# Substitutions in a minibinder against a globin domain-containing protein from Pteriomorphia

Target sequence: MGCTLSGIEDANREKRELETYVTAEDIRLVKESWKIVGQDLDGAGMMVFHKLFEKNKDLKRLFQNMTHTEADGELVLDEERLRAHSRIVMDGLGAAVESLEDSVILTNILIVMGERHAGYNVRPEMVSLLWPAIRDTFKEKLEDDFTPDIARAWTHVFDYLKARFQEGIRRGRNQKNEM

Starting minibinder: MSDDDDERERERRERALEEMRESFKRVLEPLRSHVSPADRKRYRRIVLRLMAMAVQLFPPDYDAAEEFLRLFRKLL

Here is the predicted structure of the unmutated complex.
């Protein structure tokens, strides 16, 4: 199956997969709301990760690139590192939004990234933990513009991103087991 | 001992970087069949931004991940 699919057959399958999660209207709403959120990616990124760690206090140990250890041994958020690295996350989310109309590209990237992370003991639920922090950030940034339709559109997009990344992880783990 | 250890560490790092380059090529290869030559630079940048995000979100090995991102910026 994998070696028998042409680029066209792969494209059609992945386009159909995207369409089970995300409508054209979802894409329009996500791009529209992103124009507002994207005006302050540093602020949005900082808020997302503050909310993530408030909701999941044990996660700081997984994000050494955003933390440092104080003299008493306490692991705390490093505001300078947090700003830099959370901006990278928000920039990547913007790239995902930009590529929603190119389902073959986005899907392939997500699957390969999942395959590469299969060997890192990645917790697949991390995407599920990230979404409430992003949702609450968007609610604050968009205020009255955070309509139920926009919230649903972003939920559909995140479900798609999660499903394809987790599929990549599953594929990477199966490849190791078949060796 | 110290010199031998430094050389072995350098060789391990270089091998890890080559494996990461091969992963990046695997992400890019399907794009050649779906993306016009005029759009390939734009889509390579999209790939880099998405890979950079994934590294920040799922980071069991930050040292390797940071070196991976440094390499990918050079491939743009």
């Amino acid at each position: 199956m994998g070696c028998t699919l042409s680029g066209i057959e792969d494209a059609n399958r992945e386009k159909r997969e995207l369409e089970t999660y995300v409508t054209a209207e979802d894409i329009r709403l996500v791009k529209e709301s992103w124009k507002i959120v994207g005006q302050d990616l540093d602020g949005a990124g900082m808020m997302v990760f503050h909310k993530l760690f408030e909701k999941n206090k044990d996660l700081k140990r997984l994000f050494q690139n955003m933390t440092h250890t104080e003299a008493d041994g306490e692991l705390v958020l490093d505001e300078e590192r947090l700003r830099a690295h959370s901006r990278i996350v928000m920039d990547g989310l913007g790239a995902a939004v930009e590529s929603l109309e190119d389902s073959v590209i986005l899907t392939n990237i997500l699957i390969v990234m999942g395959e590469r992370h299969a060997g890192y003991n990645v917790r697949p639920e991390m995407v599920s933990l990230l979404w409430p922090a992003i949702r609450d950030t968007f609610k604050e940034k968009l205020e009255d513009d955070f309509t139920p339709d926009i919230a649903r559109a972003w939920t559909h997009v995140f479900d798609y991103l999660k499903a394809r990344f987790q599929e990549g992880i599953r594929r990477g783990r199966n490849q190791k087991n078949e060796m | 001992m110290s010199d031998d250890d430094d050389e072995r560490e350098r060789e391990r790092r270089e091998r890890a970087l080559e494996e990461m380059r091969e992963s990046f090529k695997r992400v890019l290869e399907p794009l050649r069949s779906h993306v016009s030559p005029a759009d390939r630079k734009r889509y390579r940048r999209i790939v880099l931004r998405l890979m950079a995000m994934a590294v920040q979100l799922f980071p069991p090995d930050y040292d390797a991940a940071e070196e991976f991102l440094r390499l990918f910026r050079k491939l743009l």

All structures and outcomes here were computed rather than measured, so even a plausible effect on binding remains a prediction.

## I46K, F58I and D61N

Changing the binder's I to K at position 46, F to I at 58 and D to N at 61 gave a variant that underperformed the starting design by a wide margin in silico. It could not be placed reliably on the target. Originally, I46 in helix 2 had rested against target E98, loop residue F58 against target H117, M126, V127 and F165, and D61 had lacked a steady partner. Losing the ring from that largely hydrophobic pocket was a plausible cause, but no substitution was isolated.

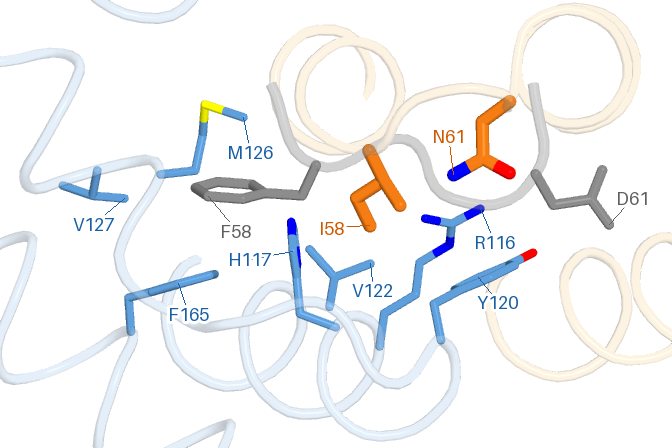
F58I and D61N are shown with target H117, M126, V127 and F165, with old side chains gray, new ones orange and target residues blue. Throughout, dashed lines are the polar contacts of just the one model drawn; some don't hold up in repeat predictions, and the text doesn't count them.

## R42L

With R to L at position 42, the variant underperformed in silico. Uncharged leucine could not keep this helix 2 residue's salt bridge to target E98. The pose shifted, and although binder R45 paired with E98, binder R49 lost its hydrogen bond to the backbone of target D91.

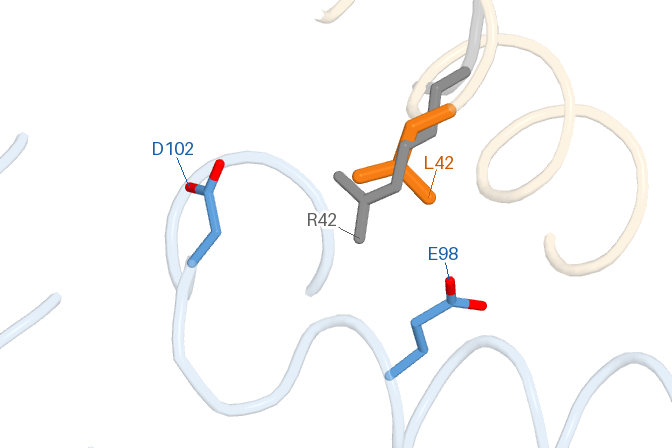
R42L is shown with target E98 and D102.

## V47L and F58Y

Pairing V to L at position 47 with F to Y at 58 also underperformed the incumbent in silico. In helix 2, L47 reached target I105 as well as I109, but Y58 lost target V127. A hydroxyl may have suited that pocket poorly, though the bulkier leucine could also have contributed.

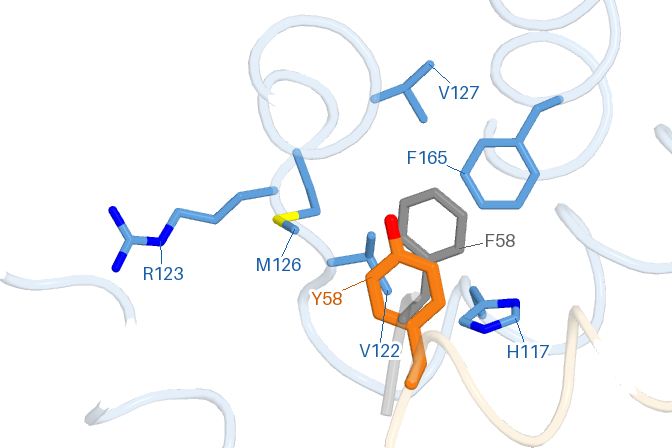
F58Y is shown with target H117, M126, V127 and F165.

## L31K

The substitution of L to K at position 31 underperformed in silico. Leucine in helix 1 had covered target I105, whereas lysine found no lasting partner, and binder R26 lost its salt bridge to target E115. A charged side chain was probably a poor match for this nonpolar surface.

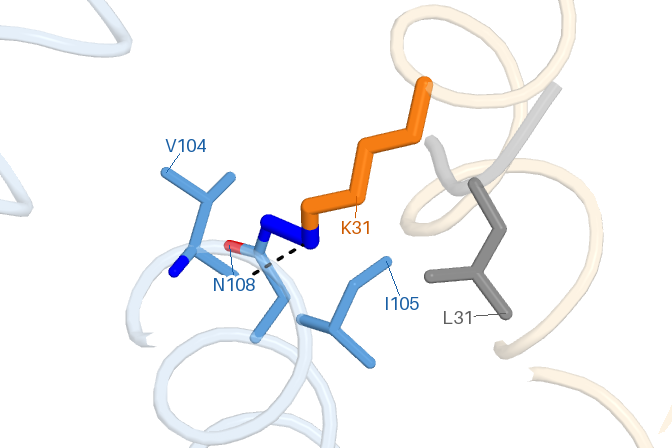
L31K is shown with target V104, I105 and N108.

## L50E, Y62Q and R73Q

A variant combining L to E at position 50, Y to Q at 62 and R to Q at 73 severely underperformed in silico. No dependable binding arrangement emerged. L50 in helix 2 had nestled among target A95, A96, L106 and I109, where burying a carboxylate would be costly. That was the likeliest explanation, although in helix 3 Y62 had also touched target Q64, while R73 had no consistent contact.

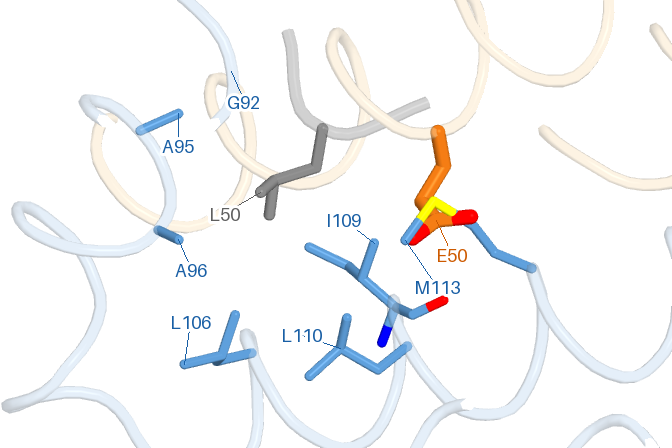
L50E is overlaid on the earlier design's pose, with target A95, A96, L106 and I109.

## R42K and I46L

Together, R to K at position 42 and I to L at 46 matched the incumbent in silico and were not retained. K42 lost the salt bridge to target E98, while L46 kept touching E98 and added target A95. Either the new packing compensated, or the missing bridge was not the whole explanation for R42L.

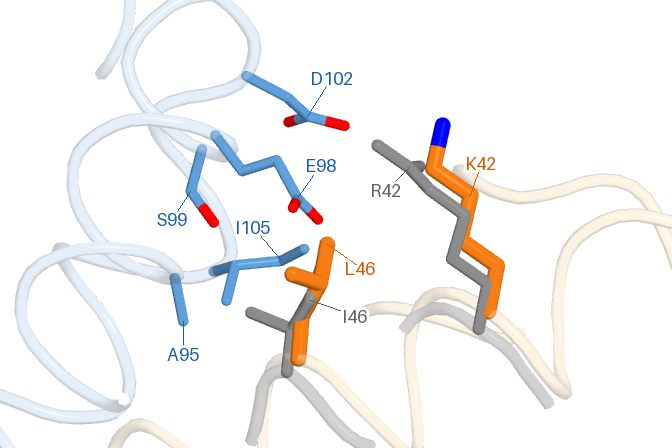
I46L and R42K are shown with target A95, E98 and D102.

## Y43F and I46N

The variant with Y to F at position 43 and I to N at 46 underperformed in silico. Lacking a hydroxyl, F43 in helix 2 lost the hydrogen bond and packing with target D102, keeping only target I105. N46 touched target A95 and hydrogen-bonded to E98, apparently without compensating.

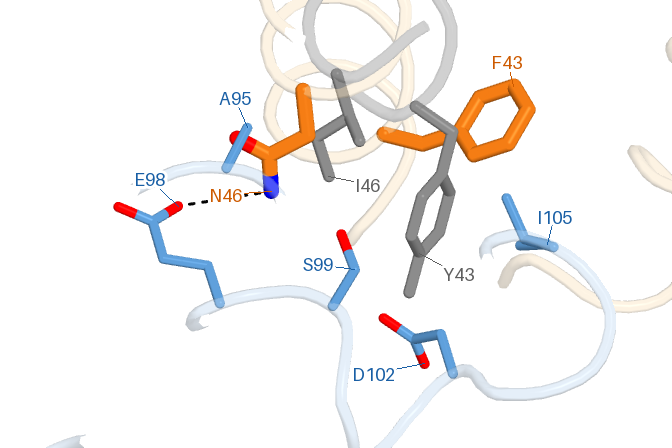
I46N and Y43F are shown with target A95, E98, D102 and I105.

## E9Q

Changing E to Q at position 9 outperformed the starting design in silico, making this variant the incumbent. The substitution removed a negative charge from helix 1, but neither side chain engaged the target consistently. Elsewhere, binder E19 gained a backbone hydrogen bond to target R116 while some packing was lost, so the contacts offered no clear explanation.

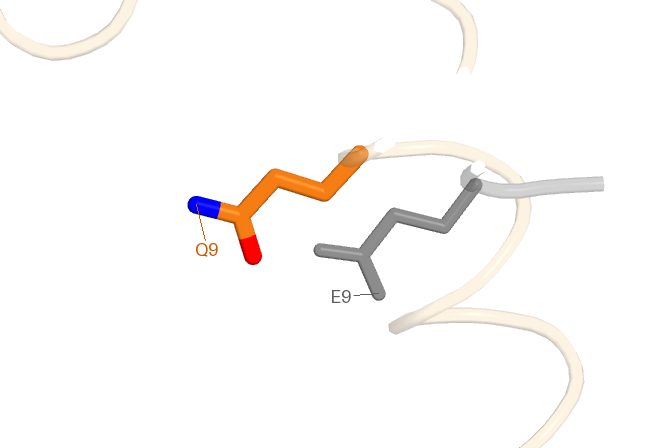
E9Q is shown with no target residue close enough to draw.

## P30F, H34N and F58I

Combining P to F at position 30, H to N at 34 and F to I at 58 underperformed the new incumbent in silico. In helix 1, F30 packed against target I105 and N108, where proline had only grazed N108, but N34 lost histidine's contact with target V104. I58 kept packing with target H117 and V122, yet lost M126, F165 and a backbone hydrogen bond to H117. Isoleucine seemed too short for the pocket.

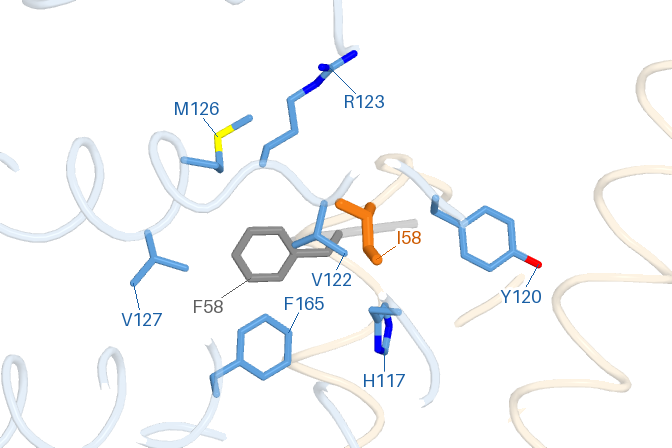
F58I is shown with target H117, V122, M126 and F165.

## Y43L

On its own, Y to L at position 43 underperformed in silico. Leucine retained target I105 but could not hydrogen-bond to target D102. The earlier F43 variant had lost the same bond, suggesting that tyrosine's hydroxyl mattered alongside its nonpolar ring.

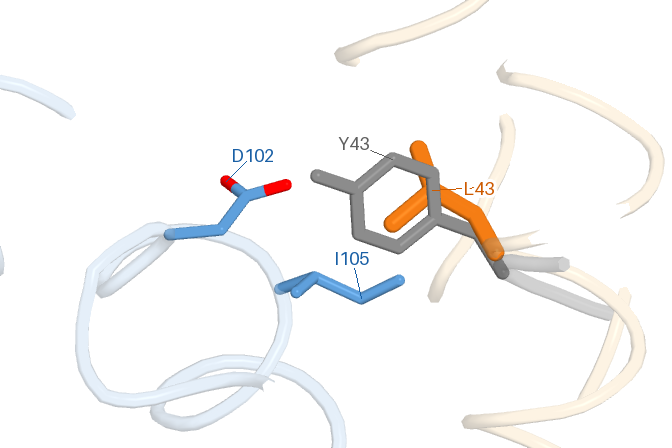
Y43L is shown with target D102 and I105.

## S23D, M51Q and Q56T

The set of S to D at position 23, M to Q at 51 and Q to T at 56 outperformed the incumbent in silico and replaced it. In helix 1, D23 turned serine's hydrogen bond with target R116 into a salt bridge and added packing with target V112 and M113. Binder E19 also paired with R116. In helix 2, Q51 still touched target M113, while T56 kept packing with target H85 and V89 but lost hydrogen bonds to N65 and H85. Charge pairing plausibly helped, though the substitutions were not separated.

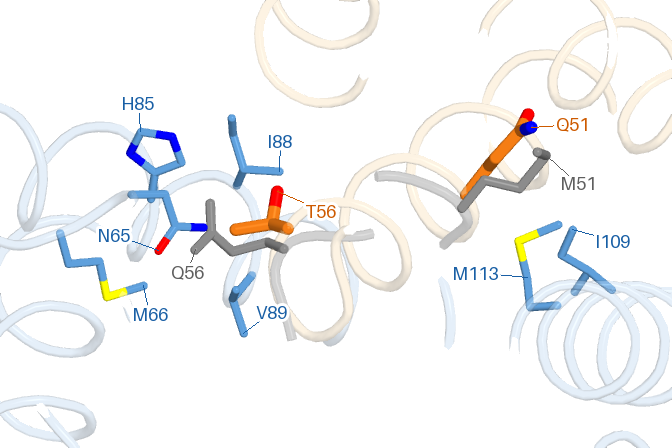
Q56T and M51Q are shown with target N65, H85, V89 and M113.

## A52G and L57F

With A to G at position 52 and L to F at 57, both in helix 2, the variant underperformed in silico. F57 kept target L130 and exchanged V89 for F49, F63 and M126, while position 52 still only brushed target I88. The broader packing did not explain the result. The ring may have crowded its site, or glycine may have destabilized the helix.

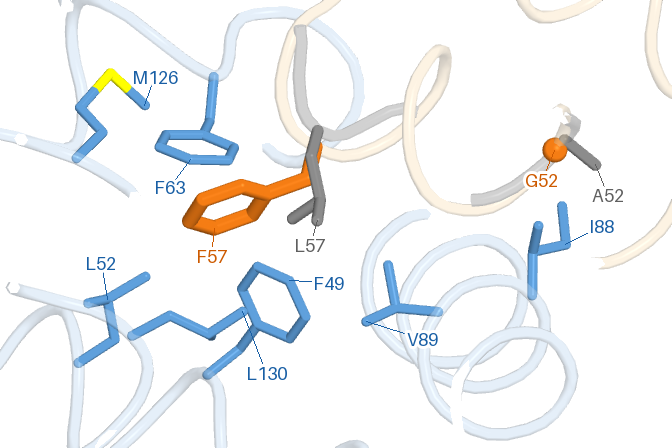
L57F and A52G are shown with target F49, F63, I88, V89, M126 and L130.

## P60G

The substitution of P to G at position 60 performed on a par with the incumbent in silico and was not kept. Proline in this loop had leaned on target Y120, which glycine scarcely reached, and binder E19 lost its hydrogen bond to Y120. Those contacts appeared dispensable.

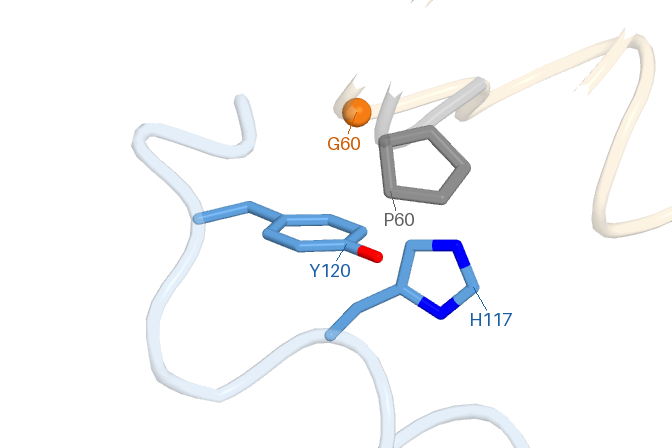
P60G is shown with target H117 and Y120.

## P30F and L50M

Joining P to F at position 30 with L to M at 50 outperformed the incumbent in silico, and both were carried forward. F30 spread across target V104, I105 and N108. M50 kept target A95, A96 and I109 and added L106 and L110, as a long, flexible, nonpolar side chain might. P30F had earlier appeared in an underperforming variant with different companions, so its own contribution remained uncertain.

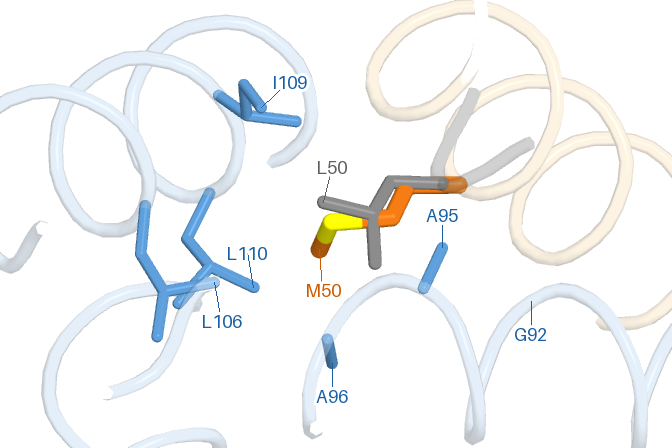
L50M is shown with target A95, A96, L106, I109 and L110.

## A52T

Changing A to T at position 52 underperformed in silico. Like alanine, threonine hardly touched target I88, and the contacts did not account for the decline. Threonine and glycine both favor helices less than alanine does, which could explain both variants at this position.

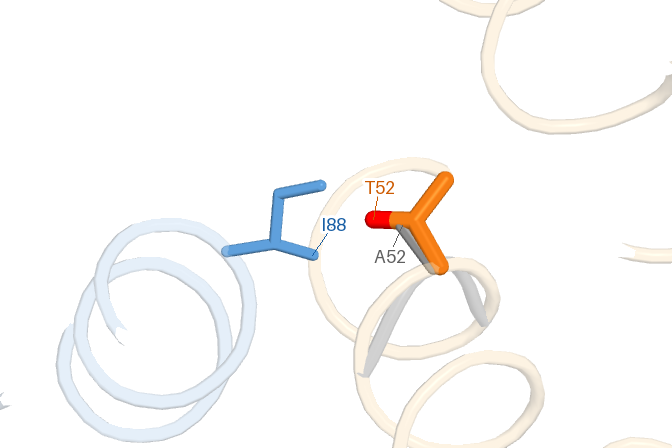
A52T is shown with target I88.

## What the predictions favor

The best design carried E9Q, S23D, P30F, L50M, M51Q and Q56T, and greatly outperformed the starting design in silico.

Final sequence: MSDDDDERQRERRERALEEMREDFKRVLEFLRSHVSPADRKRYRRIVLRMQAMAVTLFPPDYDAAEEFLRLFRKLL

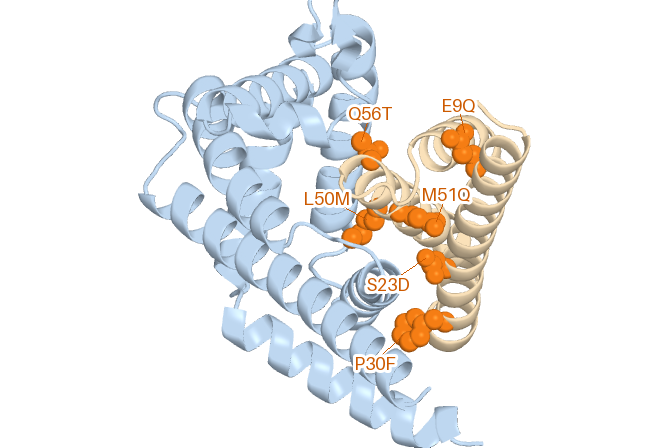
The final complex is shown with the target pale blue, the binder pale orange and side chains that differ from the start as orange spheres.

The predictions favored a hydrophobic core: binder M50 against target L106, I109 and L110, binder L57 against target V89 and L130, and binder F58 against target H117, M126 and F165. Binder F30 and L31 added nonpolar cover over target I105.

Around that core, they favored complementary polar groups: binder Y43 hydrogen-bonding to target D102, acidic binder E19, E22 and D23 facing target R116, and binder R26, R42 and R49 pairing with the target's acidic E115, E98 and D91.

Single substitutions argued against lysine at binder position 31, leucine at 42 or 43, and threonine at 52. Combined substitutions argued more tentatively against a charge at 50 or replacing F58.